Q: The target is CcmA, a Polynucleobacter integral membrane protein involved in cell shape determination: MFFKKEIETTSNTSSEMIPANDLLQNEEISEIIQSAPTLPEGQNVRQAGNLVVGEGVCLMGSFNVPNKTIITGLIEGSLATKELLVGKEGRVQGEVNCQLADIAGHVENDLQVHITLTIRASAVITGNIFYHEITIEKGAKISGQLARL

The starting antibody Fv, numbered sequentially along its heavy (HC) and light (LC) chains, is: VH: DVQLQESGPSLVKPSQTLSLTCSVTGDSITKNKWSWIRKFPGNRLEYMGYVFRRGGTKYNPSLKSRISITRDTSKNQYYLDLNSVTTEDTATYYCANGSLDYWGQGTLVTVSA VL: DIVLTQSPATLSVTPGNSVSLSCRASQSVEIFLHWYQQKSHESPRLLIKYSSILESGIPSRFRGRGRGTRFRLSINSVETEDFGMYFCQQNYGGRRTFGGGTKLEIK

Modelled complex:
């Protein structure tokens, strides 16, 4: 489980060379993501750039995550990522910009999904939602605007 | 209706910190996203950043080492701090909500020795 | 950063005539382009959001259009209250920039 914002943005001298931390404790995000193998240990460092925010974790600020972001805790502020998964307990409040999103939890304010948005039955989404392709499961609660890009 | 009012010094010396206050009435600052924008001489506008409901922030990358946006929910106010100012920071500063449809009247800040 | 280029820099018009203002983005902003009016000694006022959606309380003589890199703001039958500065603003991908503005003035 990693909680790093900008591991190498400033400098790679000693203080902030953070080996990403994968361990898990024990919030089981894999139940929501359904994929422990998508987080393989030690494989393909060039695909690093993932963020996993477990239950009980609250991050506030501006986050750029080049690949995947998986949330069962809370992020407030700004999130830019390639793929976003928000589990049933996950909450994102602020501005989200991504290519792919799969939402089972809560998203509030602005959501720009530049390829495919999947909204699961448990989702609660409030605000302005933009997408190229969308799938909405029966039961999802959406307040605000939906606009196809 | 939401109203915003900027306050703070009109003159700041180079290398000092520019500190401004936005007082918000008609809405709780804990229920919205709140922004700072500035307009330079010559009519160029620059978005500076925002603070969101629980204090999460996003800043313009060109300012990220110098800017801080904070708030005091008990006073229903939020603040701009811009460190290490130079004469190039002379501008009219506006506070606004997140969708930029409610703006304060603006306050001119001159940075001069 | 996405650069917004507005043209013309100044547009002179007799009240009653119609005008069109241009905003060009250096890369696609899809529909994430907004228009503001700023009169002398006033704050900016949102006119059009998401390229074409008229903000509540804005007269229907204002119309926005465009997608991608090319956007226009039209004002049909300009009224004396319409003179001032007009700015486009984009927030594609969460990063906000403004155009340099077009001054609309009486001919």
């Amino acid at each position: 489980m990693f909680f790093k914002k900008e591991i190498e943005t400033t400098s790679n001298t000693s203080s902030e060379m953070i080996p990403a931390n994968d361990l898990l404790q024990n919030e089981e995000i894999s139940e929501i993501i359904q994929s422990a193998p998508t987080l393989p240990e030690g494989q393909n460092v060039r695909q690093a750039g993932n963020l996993v925010v477990g239950e009980g974790v609250c991050l506030m600020g501006s986050f750029n995550v080049p690949n995947k972001t998986i949330i069962t805790g809370l992020i407030e502020g700004s999130l830019a990522t390639k793929e976003l998964l928000v589990g049933k307990e996950g909450r994102v409040q602020g501005e989200v910009n991504c290519q792919l999103a799969d939402i089972a939890g809560h998203v509030e304010n602005d959501l720009q999904v530049h390829i495919t948005l999947t909204i699961r039955a448990s989702a609660v989404i409030t605000g302005n939602i933009f997408y190229h392709e969308i799938t909405i499961e029966k039961g999802a609660k959406i307040s605000g605007q939906l606009a196809r890009l | 209706d939401v109203q915003l009012q900027e306050s703070g010094p009109s003159l700041v010396k180079p290398s000092q910190t520019l500190s401004l206050t936005c007082s918000v009435t008609g809405d709780s600052i804990t229920k919205n996203k709140w922004s700072w924008i500035r307009k330079f001489p010559g009519n160029r506008l620059e978005y500076m950043g925002y603070v969101f409901r629980r204090g999460g922030t996003k800043y313009n990358p060109s300012l990220k080492s110098r800017i801080s946006i904070t708030r005091d929910t008990s006073k229903n106010q939020y603040y701009l701090d811009l460190n290490s100012v130079t004469t190039e920071d002379t501008a009219t500063y506006y506070c606004a909500n997140g969708s930029l449809d409610y703006w304060g009247q603006g306050t001119l800040v001159t940075v001069s020795a | 950063d996405i650069v917004l280029t507005q043209s013309p820099a100044t547009l002179s018009v007799t009240p009653g005539n119609s005008v069109s203002l241009s905003c060009r983005a250096s890369q696609s902003v899809e529909i994430f382009l907004h228009w503001y009016q700023q009169k002398s000694h006033e704050s900016p006022r949102l006119l059009i959001k998401y390229s074409s959606i008229l903000e509540s309380g804005i007269p229907s003589r204002f119309r926005g259009r465009g997608r991608g890199t090319r956007f226009r703001l039209s004002i049909n039958s300009v009224e004396t209250e319409d003179f001032g500065m007009y700015f486009c603003q984009q927030n594609y991908g969460g990063r906000r920039t403004f155009g340099g503005g077009t001054k609309l003035e009486i001919k």

A: Every structure and outcome here is a computed view of the interface, with no laboratory measurement behind it.

Q: What does LC F32L/I53Q/G93T do?

A: Predicted binding is stronger, and this design becomes the incumbent, the base for further swaps. LC Q53 hydrogen-bonds to target Q145, where isoleucine had no lasting contact. LC L32 covers target Q112, F130 and L149 as phenylalanine did. LC T93 keeps a backbone hydrogen bond to target Q112 but loses the one to N97. The new polar contact may explain the gain, though no swap is isolated.

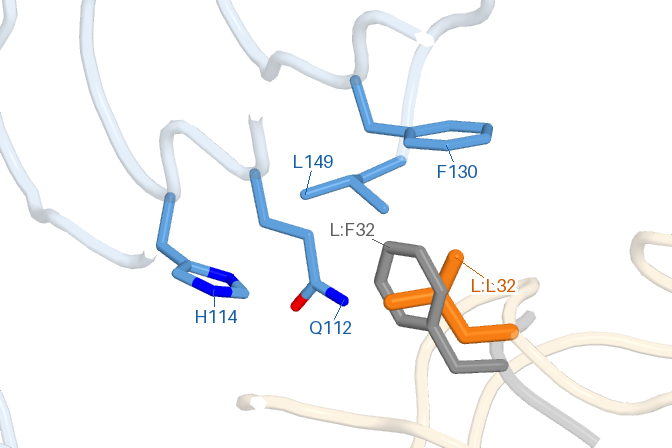
LC F32L, old side chain gray and new orange, with target Q112, H114, F130 and L149 in blue. Throughout, dashed lines are the polar contacts of just the one model drawn; the description keeps to bonds found in a majority of the models.

Q: How about HC R54Q/LC Y50E?

A: It underperforms the incumbent in silico by a wide margin. HC R54 lay against target M60, L74 and E76, while LC Y50 hydrogen-bonded to target N128 and rested on F130 and Q145. The variant cannot be placed reliably, but losing a positive charge beside a glutamate and replacing an aromatic contact with an acid could both hurt.

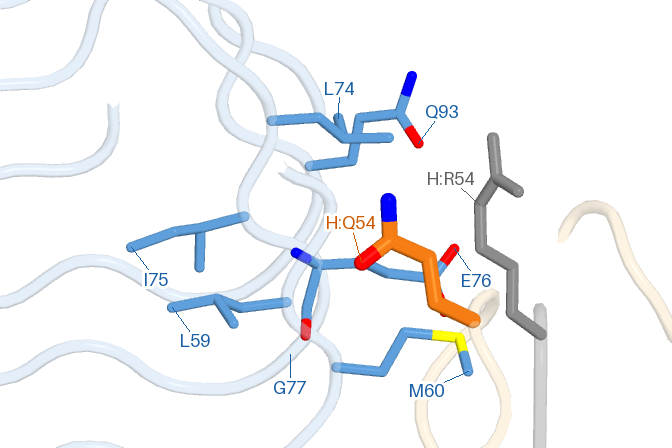
HC R54Q, laid onto the incumbent's pose, near target M60, L74, E76 and Q93.

Q: And HC R54V with LC Q53L/N91Q?

A: The modelled interaction gets much weaker, and no dependable pose emerges. Valine lacks the reach and charge of HC R54, and leucine cannot make the side-chain hydrogen bond from LC Q53 to target Q145. LC N91 bonded to target Q112 through backbone, so its swap is harder to interpret.

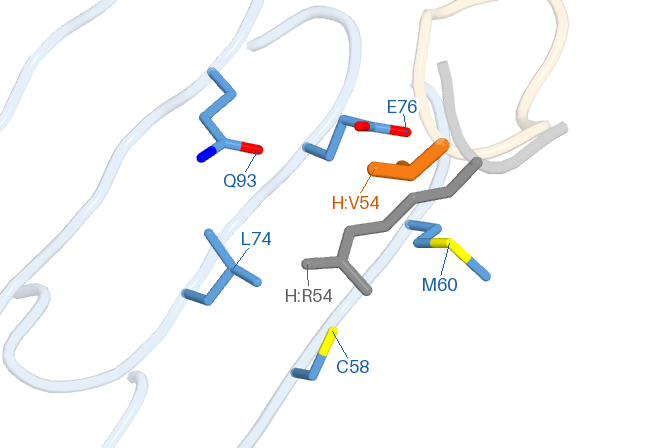
HC R54V, overlaid on the incumbent's pose, beside target M60, L74 and E76.

Q: What happens with LC Q53I/T93L?

A: The pair is predicted to be harmful. Restoring LC I53 gives up the bond to target Q145. LC L93 leans on target H114 but loses the backbone bond to Q112, and HC K33 no longer hydrogen-bonds to target N109. The added nonpolar contact apparently fails to repay the polar losses.

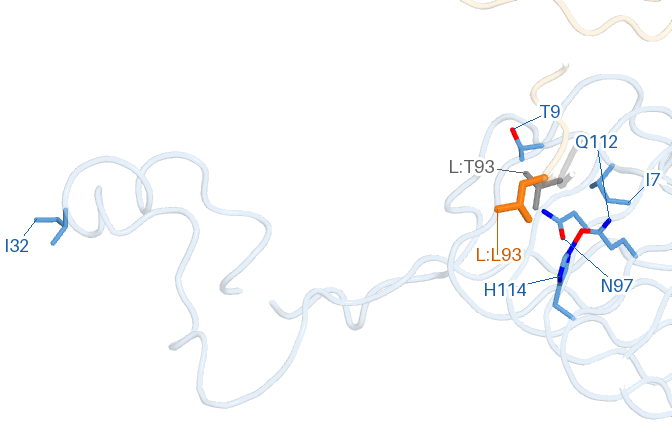
LC T93L with target N97, Q112 and H114.

Q: How does HC Y50T/F52V/R53L fare?

A: Predicted binding is far weaker, with no trustworthy placement. In the incumbent, HC Y50 rests on target E95, HC F52 spans target E76, Q93, G94 and N109, and HC R53 forms a salt bridge with target E108. Shrinking both rings and removing the charge probably strips away too much of CDR-H2's contact surface.

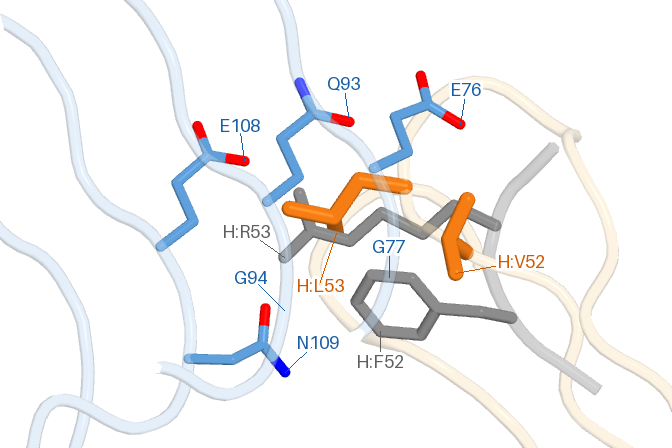
HC F52V/R53L near target E76, Q93, E108 and N109.

Q: What about LC G94A/R96N?

A: This design is predicted to be very harmful, and its pose is uncertain. LC G94 only grazed the target, whereas LC R96 formed a salt bridge with target E95. Neutral asparagine cannot replace that charge pair, a plausible cause, although the alanine may contribute.

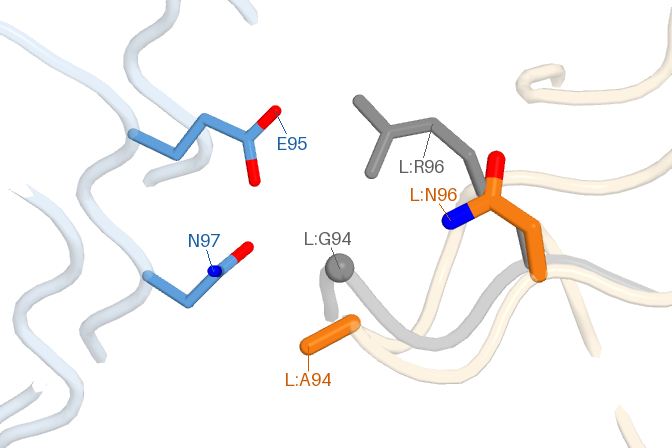
LC G94A/R96N, laid onto the incumbent's pose, with target E95 and N97.

Q: What comes of LC E30T/T93F?

A: It outperforms the incumbent in silico, so both swaps carry forward. LC F93 keeps the backbone bond to target Q112 and spreads across A80, N97, C98 and H114, suggesting that a broad ring suits this patch. LC T30 still touches target L149 but loses glutamate's hydrogen bond to H132. The pose shifts, and LC G94 gains a backbone bond to target N97. The swaps' separate contributions are unknown.

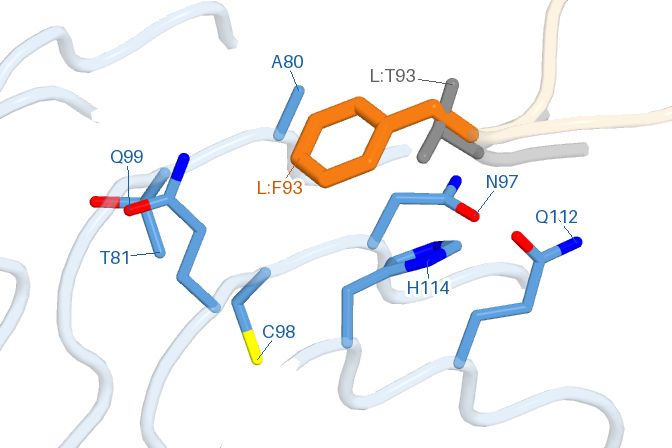
LC T93F, with the old binder laid onto the new pose, among target A80, N97, C98 and H114.

Q: And HC G55I with LC I31Y/G94Q?

A: The modelled interaction becomes far weaker. HC G55 and LC G94 made backbone bonds to target E76 and N97 respectively, and LC I31 sat against target F130. A branched residue might distort the glycine-rich CDR-H2 turn, but without a credible pose the cause stays open.

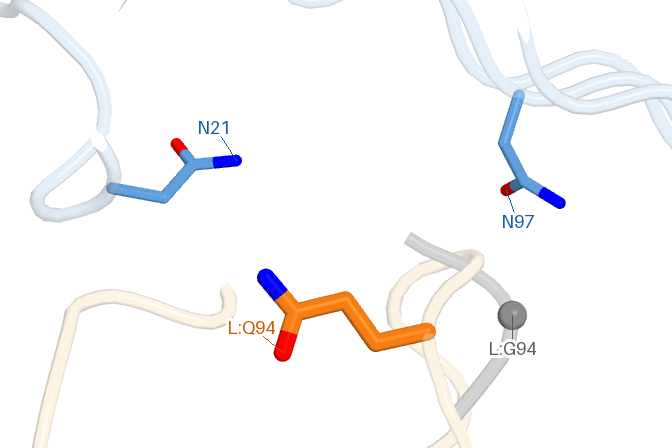
LC G94Q, overlaid on the incumbent's pose, near target N21 and N97.

Q: What does HC K33A/R54G with LC L32F give?

A: Much weaker predicted binding, and no settled placement. Alanine cannot keep HC K33's salt bridges to target E95 and D110, and glycine removes the HC R54 side chain that met target E76 and Q93. LC F32 was accommodated in the starting design, so the lost charges are the likelier culprits.

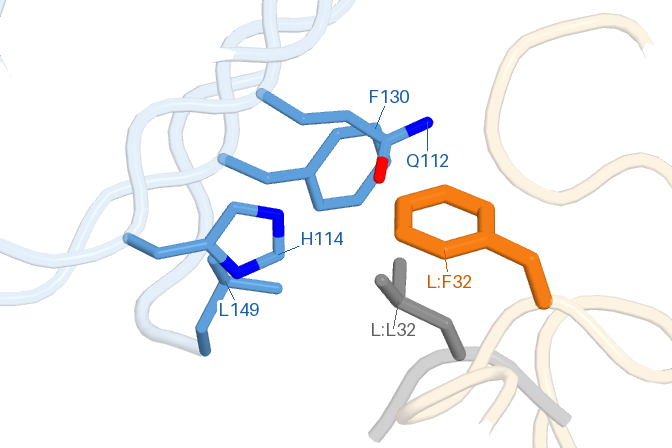
LC L32F beside target Q112, H114, F130 and L149.

Q: How about HC R53S with LC N91R/F93L?

A: It underperforms heavily in silico. LC R91 gains salt bridges to target E95 and D110, but HC S53 trades the bridge to target E108 for a hydrogen bond to E76. LC L93 merely brushes target N97, where phenylalanine covered a whole patch. The pose moves, shedding backbone bonds to target S62, G77 and N97. New charge pairs, it seems, need not offset losses elsewhere.

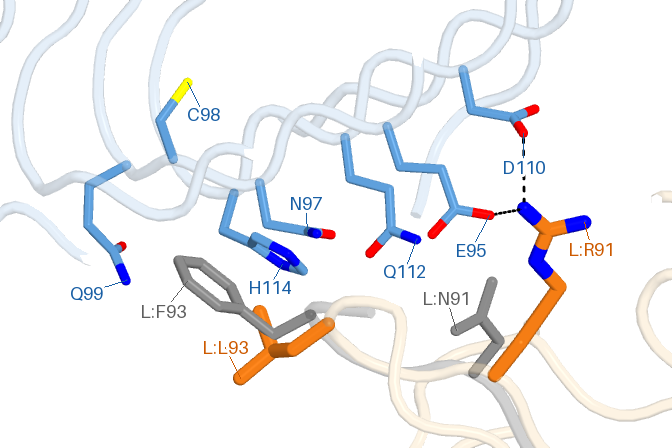
LC N91R/F93L with target E95, N97, D110, Q112 and H114.

Q: What is the effect of HC F52Y/LC Y92V?

A: It is predicted to be harmless but about level with the incumbent, which stays. HC Y52 preserves the ring's contacts and adds a hydrogen bond to target E108. LC V92 hardly reaches the target, whereas tyrosine lay against P19 and H114. In the shifted pose, LC F93 also loses packing against target A80 and N97. Gains and losses may cancel.

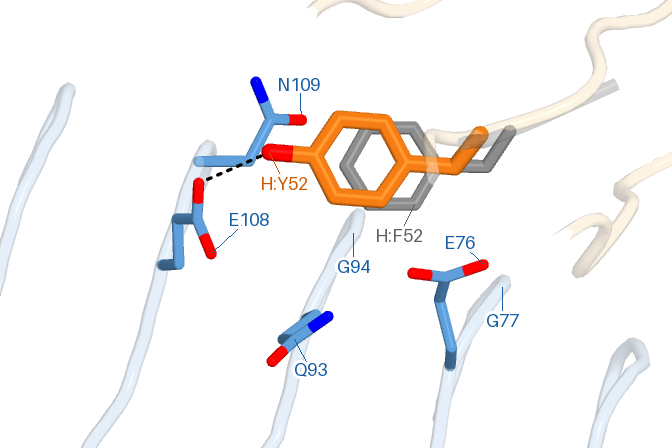
HC F52Y among target E76, Q93, G94, E108 and N109.

Q: And HC R53T/LC S28R?

A: Predicted binding is weaker. HC T53 loses the salt bridge to target E108 and only skims E76, while a change of pose costs backbone bonds to target G77 and S62. LC position 28 has no consistent target contact before or after, which points toward the HC swap.

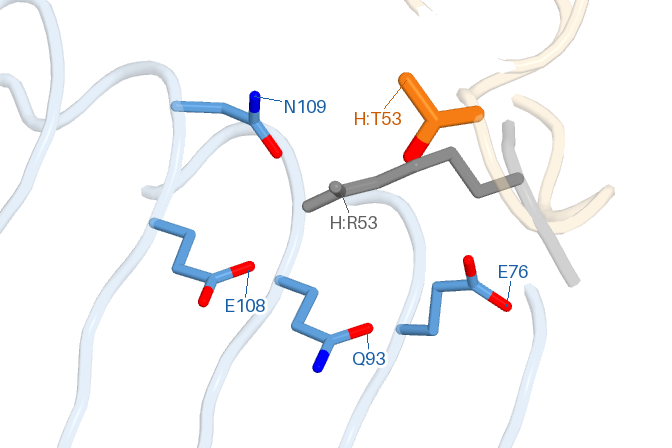
HC R53T near target E76, Q93, E108 and N109.

Q: What happens with HC R53K and LC L33V/G94H?

A: The modelled interaction gets stronger, making this the incumbent. Where glycine offered a backbone bond to target N97, LC H94 lies against target E95, N97, D110 and Q112 and hydrogen-bonds to all but E95. Histidine can both donate and accept such bonds, which may suit this polar patch. HC K53 keeps the bridge to target E108 and adds packing there, while LC V33 makes no lasting contact. The pose shifts, and HC K33 loses its bridge to target D110. The histidine's contacts are suggestive, but credit belongs to the set.

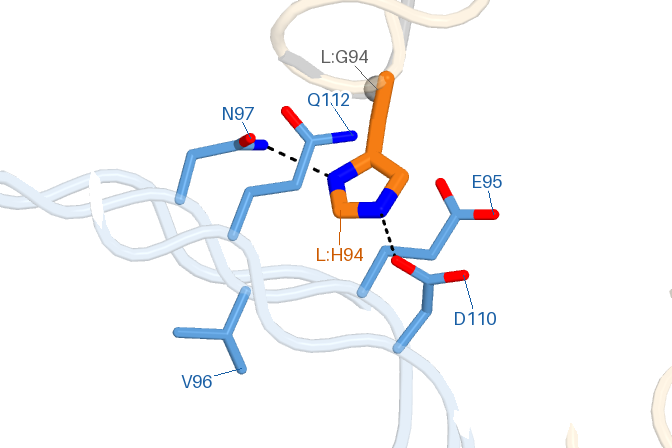
LC G94H with target E95, N97, D110 and Q112.

Q: How does HC G56A/LC L32Q fare?

A: It is predicted to be strongly harmful. LC Q32 hydrogen-bonds to target Q112 but abandons F130 and L149, nonpolar partners of the leucine. HC A56 keeps the backbone bond to target E76 and now presses on M60 and E76. As the pose moves, HC Y50 loses target G77 and HC K33 loses its bond to target N109. Lost hydrophobic cover, a crowded turn or both could be responsible.

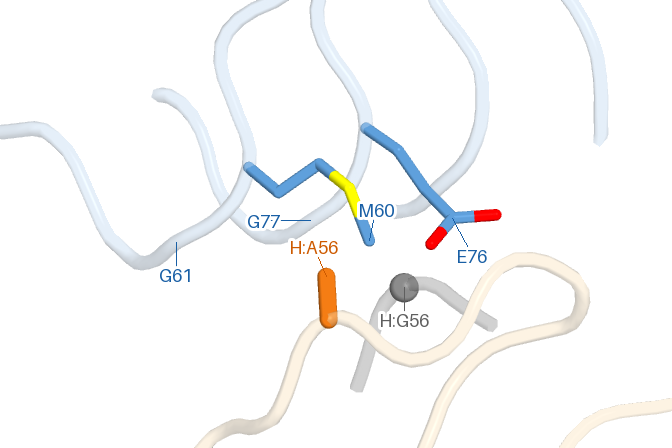
HC G56A beside target M60, G61, E76 and G77.

Q: Which design comes out best overall?

A: The one carrying HC R53K and LC E30T/F32L/L33V/I53Q/G93F/G94H, which far outperforms the start in silico and has a confidently predicted interface: VH: DVQLQESGPSLVKPSQTLSLTCSVTGDSITKNKWSWIRKFPGNRLEYMGYVFKRGGTKYNPSLKSRISITRDTSKNQYYLDLNSVTTEDTATYYCANGSLDYWGQGTLVTVSA VL: DIVLTQSPATLSVTPGNSVSLSCRASQSVTILVHWYQQKSHESPRLLIKYSSQLESGIPSRFRGRGRGTRFRLSINSVETEDFGMYFCQQNYFHRRTFGGGTKLEIK

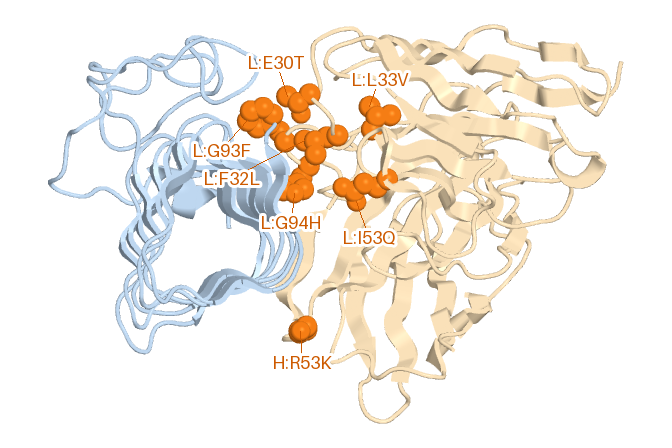
The final complex, target pale blue and binder pale orange, with side chains changed from the start as orange spheres.

Q: What does this target want from a binder?

A: The predictions favor positive charges facing its acidic strands: HC K33, HC K58 and LC R96 at target E95, lysine or arginine at HC 53 for target E108, and HC R54 alongside target E76. They favor aromatic rings at HC 50 and 52, with HC G55 and G56 retained for backbone bonding.

On the LC side, they favor phenylalanine at 93 against target N97 and H114, histidine at 94 in the neighboring polar patch, and glutamine at 53 for target Q145. LC L32 and LC Y50 cover target F130. Designs that remove those charges, shrink the rings at HC 50, HC 52 or LC 93, enlarge the CDR-H2 glycines, or put glutamine at LC 32 or glutamate at LC 50 all underperform in silico. Because the swaps come in groups, each preference remains an inference.